# A minibinder for a Listeria PTS enzyme IIA

The target is a putative sugar-specific PTS system enzyme IIA from Listeria ivanovii.

Target sequence: MLFKKKRDLSIYSPFEAEIIPLINVPDPVFSQKLMGDGIGFIPSKDEIYMPFSGTINQVFPTKHAIGITTDSGIDALLHIGLETVELQGKGFDIHAKPGDKLKSGSLLGFVDLNFIDISGKEIISVLVFPENKNEIIIQTYGKVKGTEKIASFFN

Starting minibinder: QDYKERYDRIKKHVPKFDLTLLEFFLGKLPKLIKDFEKEGDEEELEYLKNVYDLFKKEYEKKQ

Predicted starting complex, target first:
């Protein structure tokens, strides 16, 4: 018999990136945690990886954000760049589709970081958990490879 | 905790969101509000309700 009262989630970096605290993200909706606790990223490579095993809920029409549900039913939002909705999908090549069940480390697609930057948008990205009350424990700040374990939920 | 200043920053930023992002946020905020109702922080609760109304108004404007 398996008793599961609380469940830790391991979070793997969706980017090769510098990891930053959410409070340092220059977007008040995210930095005020209106969409939950989370992690900020300054990406250095174009690849986007699945941060945990789960299911793709939605890919926003402008491709700048992806809704993901963990295998344990926790919802997350991966938001790529800031104010990047204004690019109307330019610079995004997202391969993941709603309904896809993917393991952590699966390739989701690509973001053209150079295009985002020359378009005058921030490349800073976030992974947030809008309905989760649990504290996120960031295990590594600074530079990480894509798919490297970087955080977990703390109980 | 200057909730008016926090609200004003959100108000300036909200027009940058499209309908899809606004709809996503409107779908998620009610649970946060319910959780704060249980905790009894009246100022934070009022702030969150005001933010919800702000997102809703912008959503309706953009439809």
């Amino acid at each position: 018999m398996l008793f599961k009262k609380k469940r830790d989630l391991s979070i793997y970096s969706p980017f090769e990136a510098e990891i930053i605290p959410l409070i340092n993200v220059p977007d008040p909706v995210f930095s005020q945690k209106l969409m939950g606790d989370g992690i900020g990223f300054i990406p250095s490579k174009d690849e986007i990886y699945m941060p945990f095993s789960g299911t793709i809920n939605q890919v926003f029409p402008t491709k700048h954000a992806i809704g993901i549900t963990t295998d344990s039913g926790i919802d997350a939002l991966l938001h790529i760049g800031l104010e990047t909705v204004e690019l109307q999908g330019k610079g995004f090549d997202i391969h993941a589709k709603p309904g896809d069940k993917l393991k952590s480390g699966s390739l989701l697609g690509f973001v053209d970081l150079n295009f985002i930057d020359i378009s005058g948008k921030e490349i800073i990205s976030v992974l947030v958990f809008p309905e989760n009350k649990n504290e996120i424990i960031i295990q590594t700040y600074g530079k990480v490879k894509g798919t490297e374990k970087i955080a977990s939920f703390f109980n | 905790q200057d909730y008016k200043e926090r609200y004003d920053r959100i108000k300036k930023h909200v027009p940058k969101f499209d309908l899809t992002l606004l709809e996503f946020f409107l779908g998620k905020l009610p649970k946060l509000i319910k959780d704060f109702e249980k905790e009894g922080d009246e100022e934070e609760l009022e702030y969150l309700k005001n933010v919800y109304d702000l997102f809703k108004k912008e959503y309706e404007k953009k439809q």

Every structure and shift in binding described here comes from a computer model's assessment of predicted interfaces, and none is measured.

## Binder helices 1 and 2 around the target's Pro28 and Val29

The first design combines R9W, L21Y and F25H, and predicted affinity decreases sharply. In the starting design, Arg9 in binder helix 1 rests on target Pro28. In helix 2, Leu21 meets target Phe60 and His79, while Phe25 covers target Val29 and Met35. Polar groups may suit these largely greasy surfaces poorly, but the model cannot place the variant reliably, and no single change can be blamed.

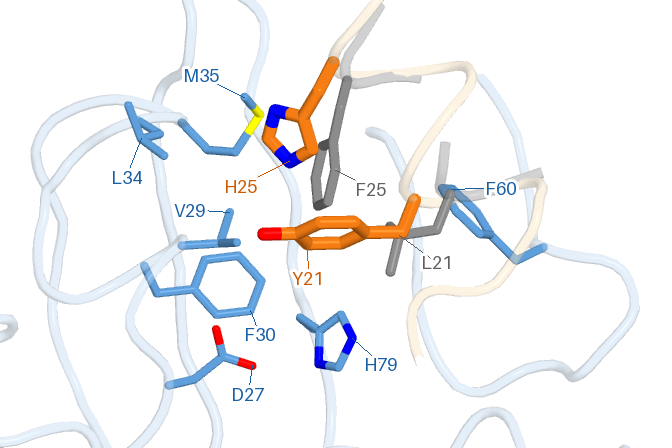
L21Y and F25H laid onto the earlier pose near target Val29, Met35, Phe60 and His79, with old side chains gray, new ones orange and target residues blue. The close-ups each come from a single predicted structure, whose polar contacts are dashed; some don't hold up in repeat predictions, and the text doesn't count them.

With H13Y alone, predicted affinity decreases. His13, in binder helix 1, hydrogen-bonds to target Asp27 and lies against Asp27 and Pro28. Tyrosine still touches both, but its hydrogen bond goes to the backbone of target Pro26. Binder Phe25 also gains contact with target Phe30, yet these additions apparently do not make up for the lost bond to the carboxylate.

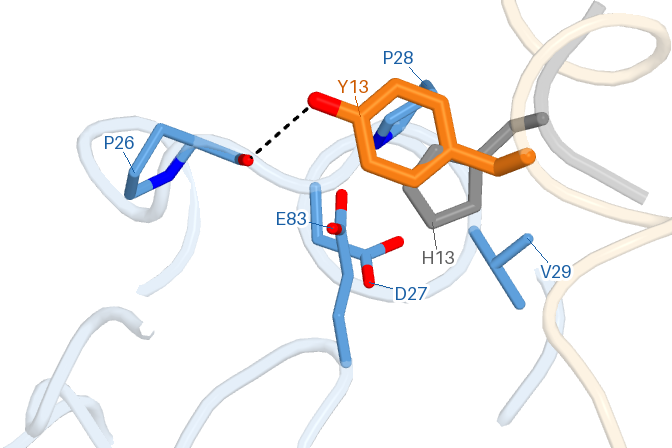
H13Y beside target Pro26, Asp27 and Pro28.

F24M, F25M and V51I together bring a large decrease in predicted affinity. Phe24, in binder helix 2, normally sits against target Phe60, Leu77 and Pro130, and Val51 in helix 3 only grazes target Leu34. No dependable complex emerges. Methionines keep the surface hydrophobic, so the loss may reflect the shape of the two missing rings, though the helix 3 change could contribute.

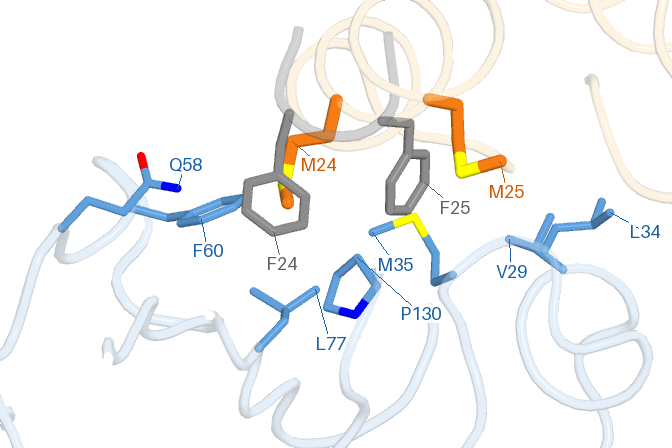
F24M and F25M near target Val29, Met35, Phe60, Leu77 and Pro130.

The next design carries I10N, Y47D and V51M. Predicted affinity decreases steeply, and the binder's position becomes uncertain. Ile10 in binder helix 1 had nestled among target Pro28, Val29, Gln32 and Leu34, and Tyr47 in helix 3 had hydrogen-bonded to target Gln32. Asparagine brings an amide into a mostly nonpolar site, and aspartate probably lacks tyrosine's reach.

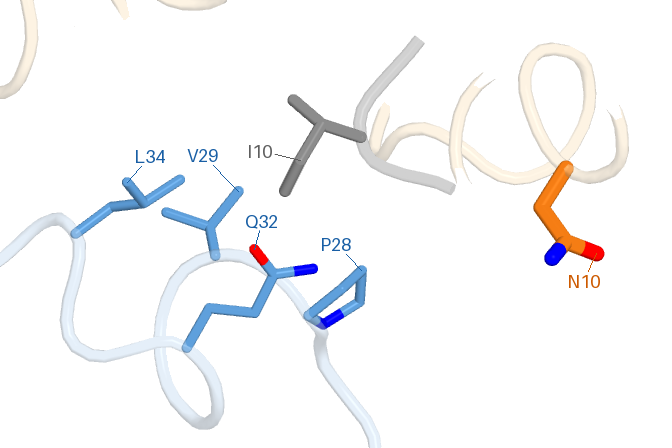
I10N overlaid on the earlier pose among target Pro28, Val29, Gln32 and Leu34.

R9Q leaves predicted affinity essentially unchanged. Glutamine keeps the binder's contact with target Pro28 and adds a hydrogen bond to target Gln32. Arginine's charge therefore seems dispensable, and the new bond may do little better than water would. The starting design remains the best design so far.

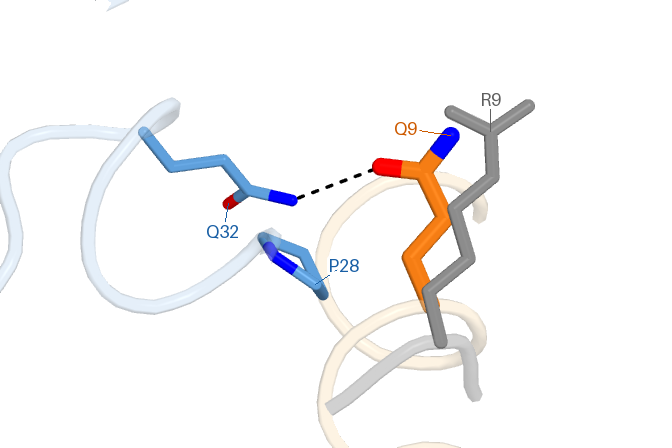
R9Q next to target Pro28 and Gln32.

## Binder helix 2 between the target's Phe60 and Glu131

When I10V, K16M and F24I are combined, predicted affinity decreases greatly. Lys16, at the end of binder helix 1, had formed a salt bridge with target Glu83, which neutral methionine cannot do. The other changes shorten binder residue 10 and remove the ring beside target Phe60. With no trustworthy pose, their separate effects are unknown.

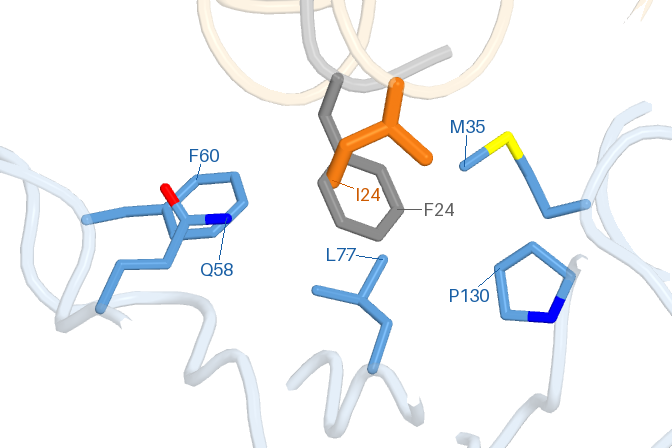
F24I facing target Phe60, Leu77 and Pro130.

Predicted affinity decreases with the single change K28H. Lys28 in binder helix 2 runs along target Met35, Pro130 and Glu131 and forms salt bridges with Asp75 and Glu131. Histidine hydrogen-bonds to Glu131 and still touches Pro130, but loses Met35 and the salt bridges, while binder Phe25 picks up target Phe30. A short, mostly neutral side chain seems a poorer match for this acidic patch.

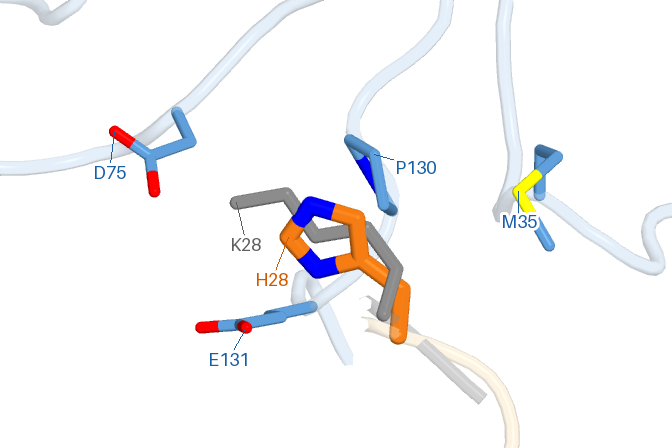
K28H among target Met35, Asp75, Pro130 and Glu131.

L21V, F25L and L29N, all in binder helix 2, produce a large decrease in predicted affinity. The original residues form a hydrophobic strip over target Phe60, Val29 and Met35, with Leu29 against the methionine. Two become smaller and the third polar, which plausibly leaves too little nonpolar surface, although the model offers no firm arrangement to check.

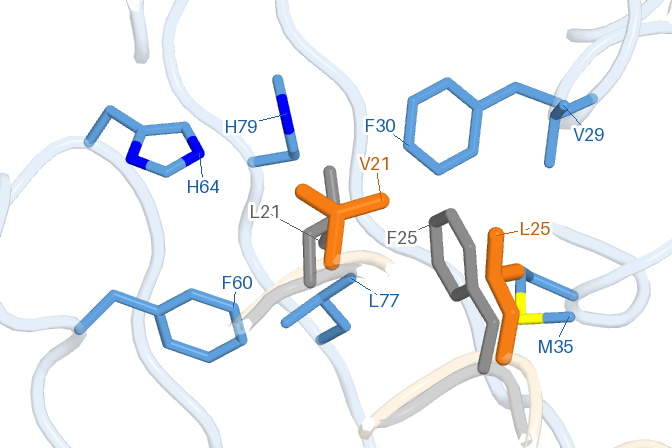
F25L and L21V superimposed on the earlier pose near target Val29, Met35, Phe60 and His79.

For D18E with L21V and K31Q, predicted affinity decreases heavily. Asp18, in the binder loop before helix 2, had touched target Val85, and Lys31 in helix 2 had lain against target Glu131. The design lengthens the loop's acid, trims residue 21 and removes a positive charge near a glutamate. Any of these could matter, and the new contacts cannot be read reliably.

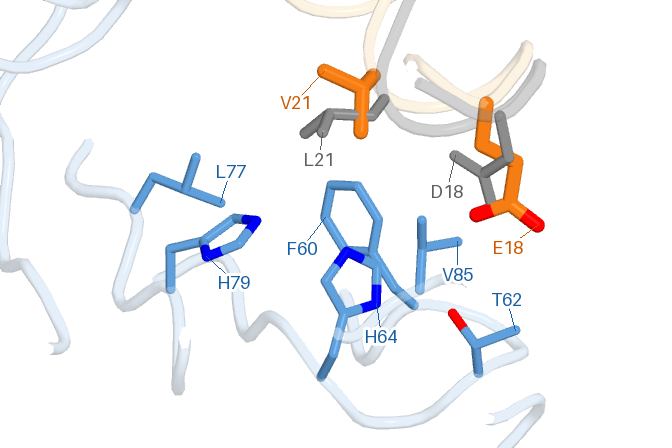
D18E and L21V near target Phe60, His79 and Val85.

A design with T20E, F24V and K31A shows a large decrease in predicted affinity and no well-defined binding mode. Thr20, at the start of binder helix 2, had rested on target Phe60 and Pro61. Glutamate would put a charge beside those rings, valine cannot fill the space of binder Phe24, and alanine probably falls short of target Glu131.

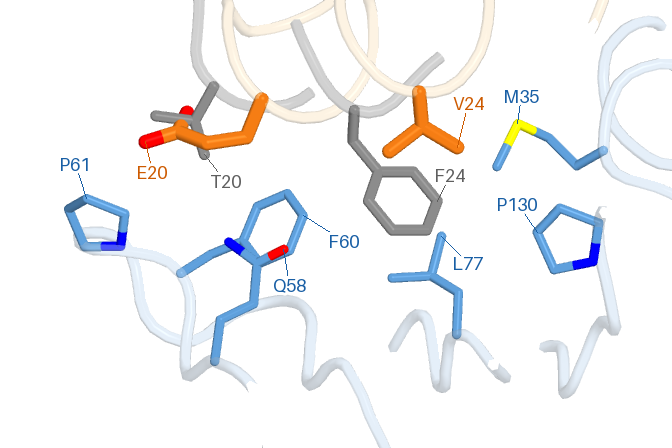
F24V and T20E by target Phe60, Pro61, Leu77 and Pro130.

Next come F24L, L32V and Y47A, and predicted affinity decreases substantially. Leu32 in binder helix 2 had only brushed target Leu34, so the likelier costs are the lost ring at position 24 and the lost hydrogen bond from binder Tyr47 to target Gln32. The pose is too uncertain to confirm this.

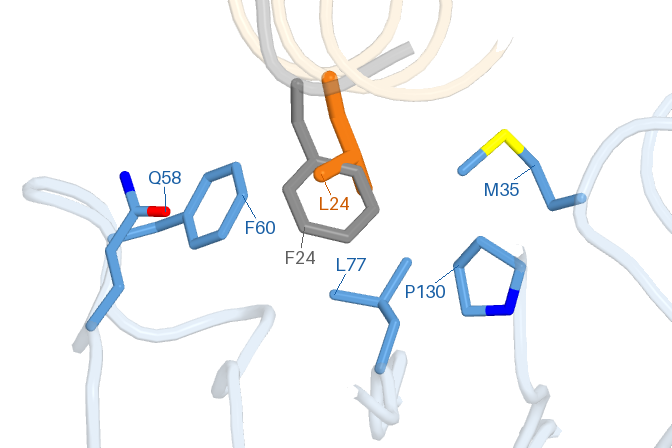
F24L opposite target Phe60, Leu77 and Pro130.

R9F, L21Y and K31Y add three aromatic rings, and predicted affinity decreases sharply. The replaced residues had contacted target Pro28, the Phe60 and His79 pair, and Glu131, respectively. Tyrosine may crowd the space that binder Leu21 occupied, but that is an inference without a credible model of the complex.

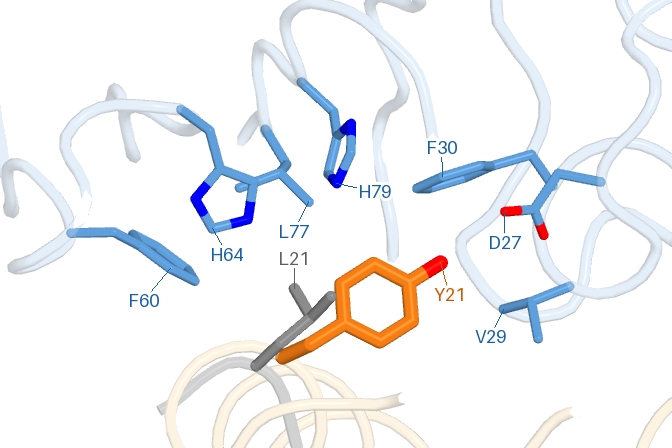
L21Y placed on the earlier pose near target Phe30, Phe60 and His79.

## The target's Phe60 patch and its rim

F24M is now made by itself, and predicted affinity decreases greatly. The model no longer settles on a position for the binder, so this one change is enough to undermine the predicted interface. Phenylalanine's flat, rigid ring probably fits across target Phe60, Leu77 and Pro130 in a way that a flexible chain cannot. The earlier designs that replace binder Phe24 agree with this reading.

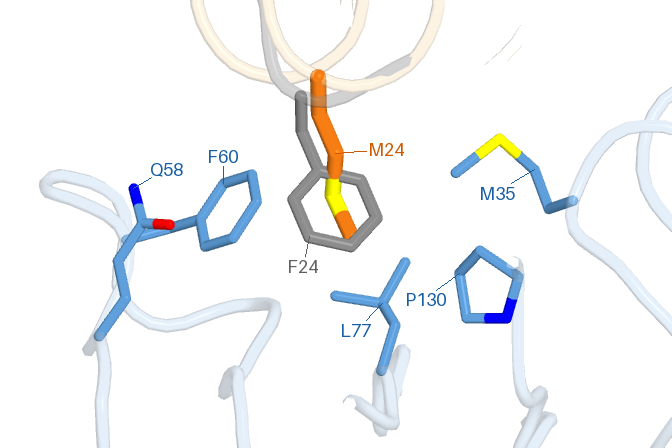
F24M against target Phe60, Leu77 and Pro130.

Combining F24I, K28R and F55I gives a large decrease in predicted affinity, with no reliable placement. Arginine preserves the charge that paired with target Asp75 and Glu131, and Phe55 in binder helix 3 had only skimmed target Val29. Losing binder Phe24 may be sufficient explanation, so this says little about arginine at position 28.

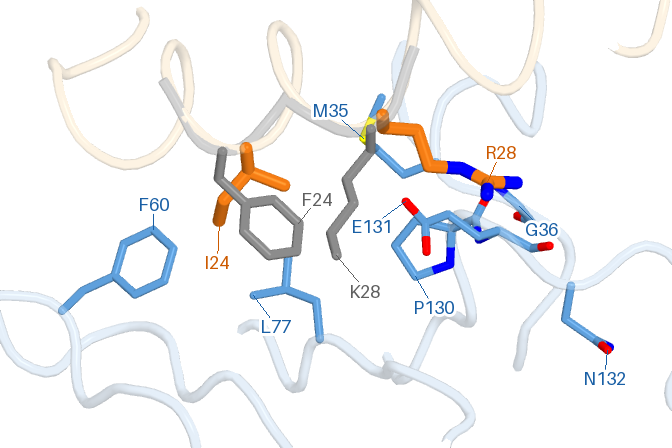
K28R and F24I laid over the earlier pose near target Met35, Phe60, Pro130 and Glu131.

With H13N, L21Y and K31R, predicted affinity decreases steeply, and the binding geometry is unresolved. Asparagine could in principle still bond to target Asp27, and arginine keeps a positive charge near target Glu131. Suspicion falls on tyrosine at binder position 21, which has now accompanied a large predicted loss three times, though never alone.

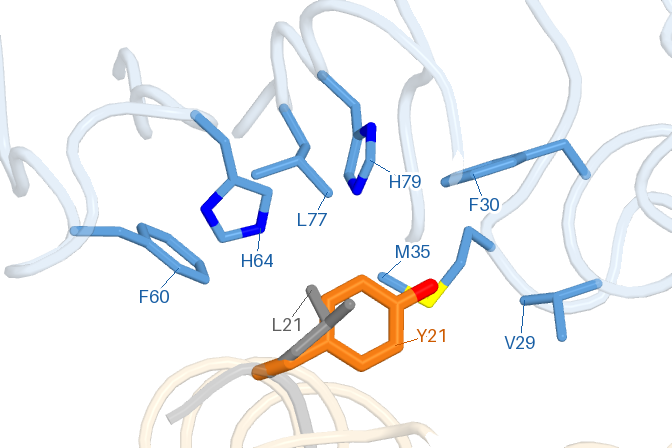
L21Y near target Phe60, His64 and His79.

T20N is made on its own, and predicted affinity increases. Asparagine touches target Phe60 and Pro61 just as threonine did, while neighboring binder Leu21 gains contact with target His64. The amide may let the start of helix 2 settle more favorably, though the contacts explain this only partly. This becomes the best design so far, and Asn20 is carried forward.

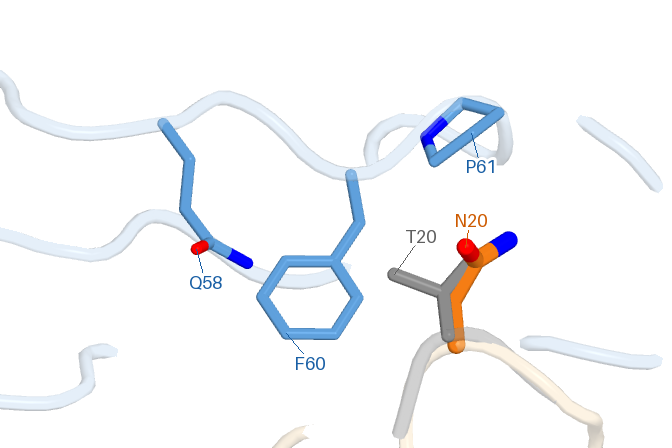
T20N beside target Gln58, Phe60 and Pro61.

## The binder loop and its flanking helices

Adding F17L, F24H and L32F to the Asn20 design causes a large decrease in predicted affinity. Before these changes, Phe17 in the binder loop touches target Val29, Leu32 meets target Leu34, and Phe24 reaches target Met35 as well as Phe60, Leu77 and Pro130. Histidine is a ring, but probably too small and polar for this site. The variant cannot be positioned with confidence, and the other changes may share the cost.

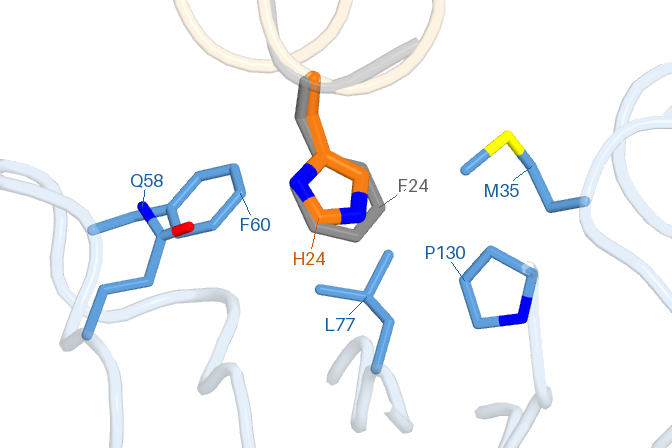
F24H amid target Met35, Phe60, Leu77 and Pro130.

I10Q, N20I and Y47V follow, and predicted affinity decreases greatly relative to the best design so far. They put a polar group by target Val29 and Leu34, replace the newly adopted asparagine and remove the hydroxyl that bonded to target Gln32. No convincing complex is available to separate these effects.

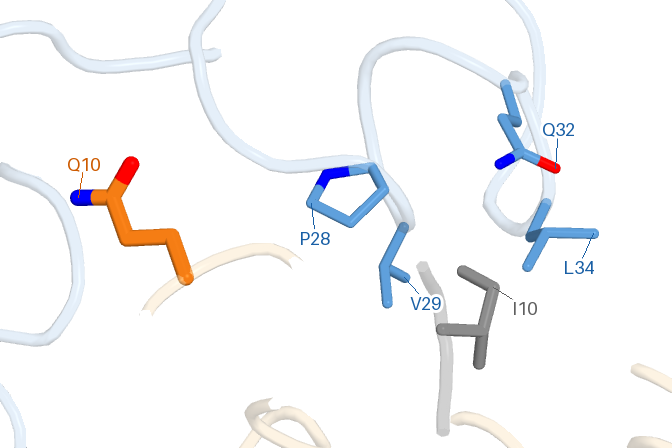
I10Q set onto the earlier pose among target Pro28, Val29, Gln32 and Leu34.

With I10V, F17Y and L21I, predicted affinity increases greatly. Binder Tyr17 keeps the contact with target Val29 and now also touches and hydrogen-bonds to target Asp27. Binder Val10 retains only target Pro28, and Ile21 keeps target Phe60 but loses His64, while binder Phe25 gains target Phe30. The new hydrogen bond is an appealing explanation, as is closer seating allowed by the reshaped aliphatic residues, but no change is isolated. All three are kept. Valine at position 10 is evidently tolerated here, despite appearing in an earlier design that fared poorly.

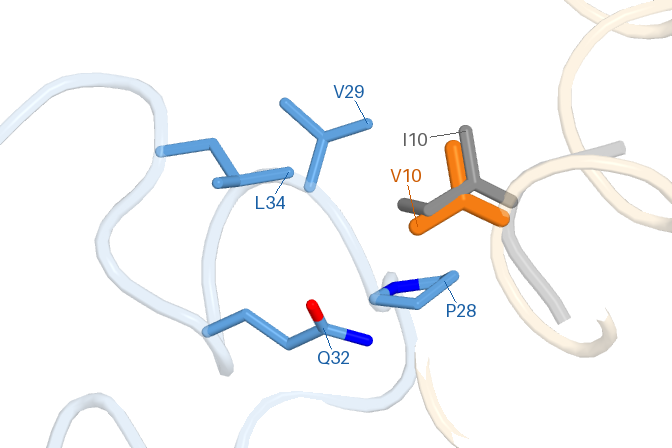
I10V near target Pro28, Val29, Gln32 and Leu34.

## What the target wants from a binder

The best design overall carries I10V, F17Y, T20N and L21I. Its predicted affinity is far above that of the starting design, and its interface is modelled with confidence.

Final minibinder: QDYKERYDRVKKHVPKYDLNILEFFLGKLPKLIKDFEKEGDEEELEYLKNVYDLFKKEYEKKQ

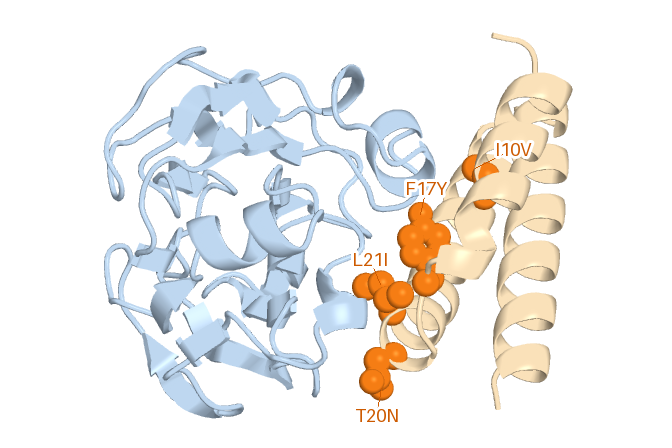
The final complex, with the target pale blue, the binder pale orange and side chains that differ from the start shown as orange spheres.

The predictions favor a hydrophobic center on binder helix 2. The clearest preference is phenylalanine at position 24, against target Met35, Phe60, Leu77 and Pro130. Beside it, the best design has Phe25 over target Val29, Phe30 and Met35, Leu29 on Met35, and a medium-sized aliphatic residue at 21 on Phe60. Helix 1 contributes a small hydrophobic residue at 10 against target Pro28. These supporting positions are changed only in combinations, so their preferences are less certain.

Around this center, the predictions favor polar groups that reach specific partners. Binder His13 and Tyr17 both hydrogen-bond to target Asp27, Lys28 bridges target Asp75 and Glu131, and asparagine outperforms threonine at 20. The best design also pairs binder Lys16 with target Glu83, Glu39 with target Lys133, and Arg6 and Tyr47 with target Gln32. Binder position 9 accepts arginine or glutamine about equally.

The predictions argue against replacing binder Phe24, even with another hydrophobic residue, and against tyrosine at 13 or histidine at 28. More tentatively, they disfavor tyrosine or valine at 21, amides at 10, and the loss of Phe25 or Tyr47.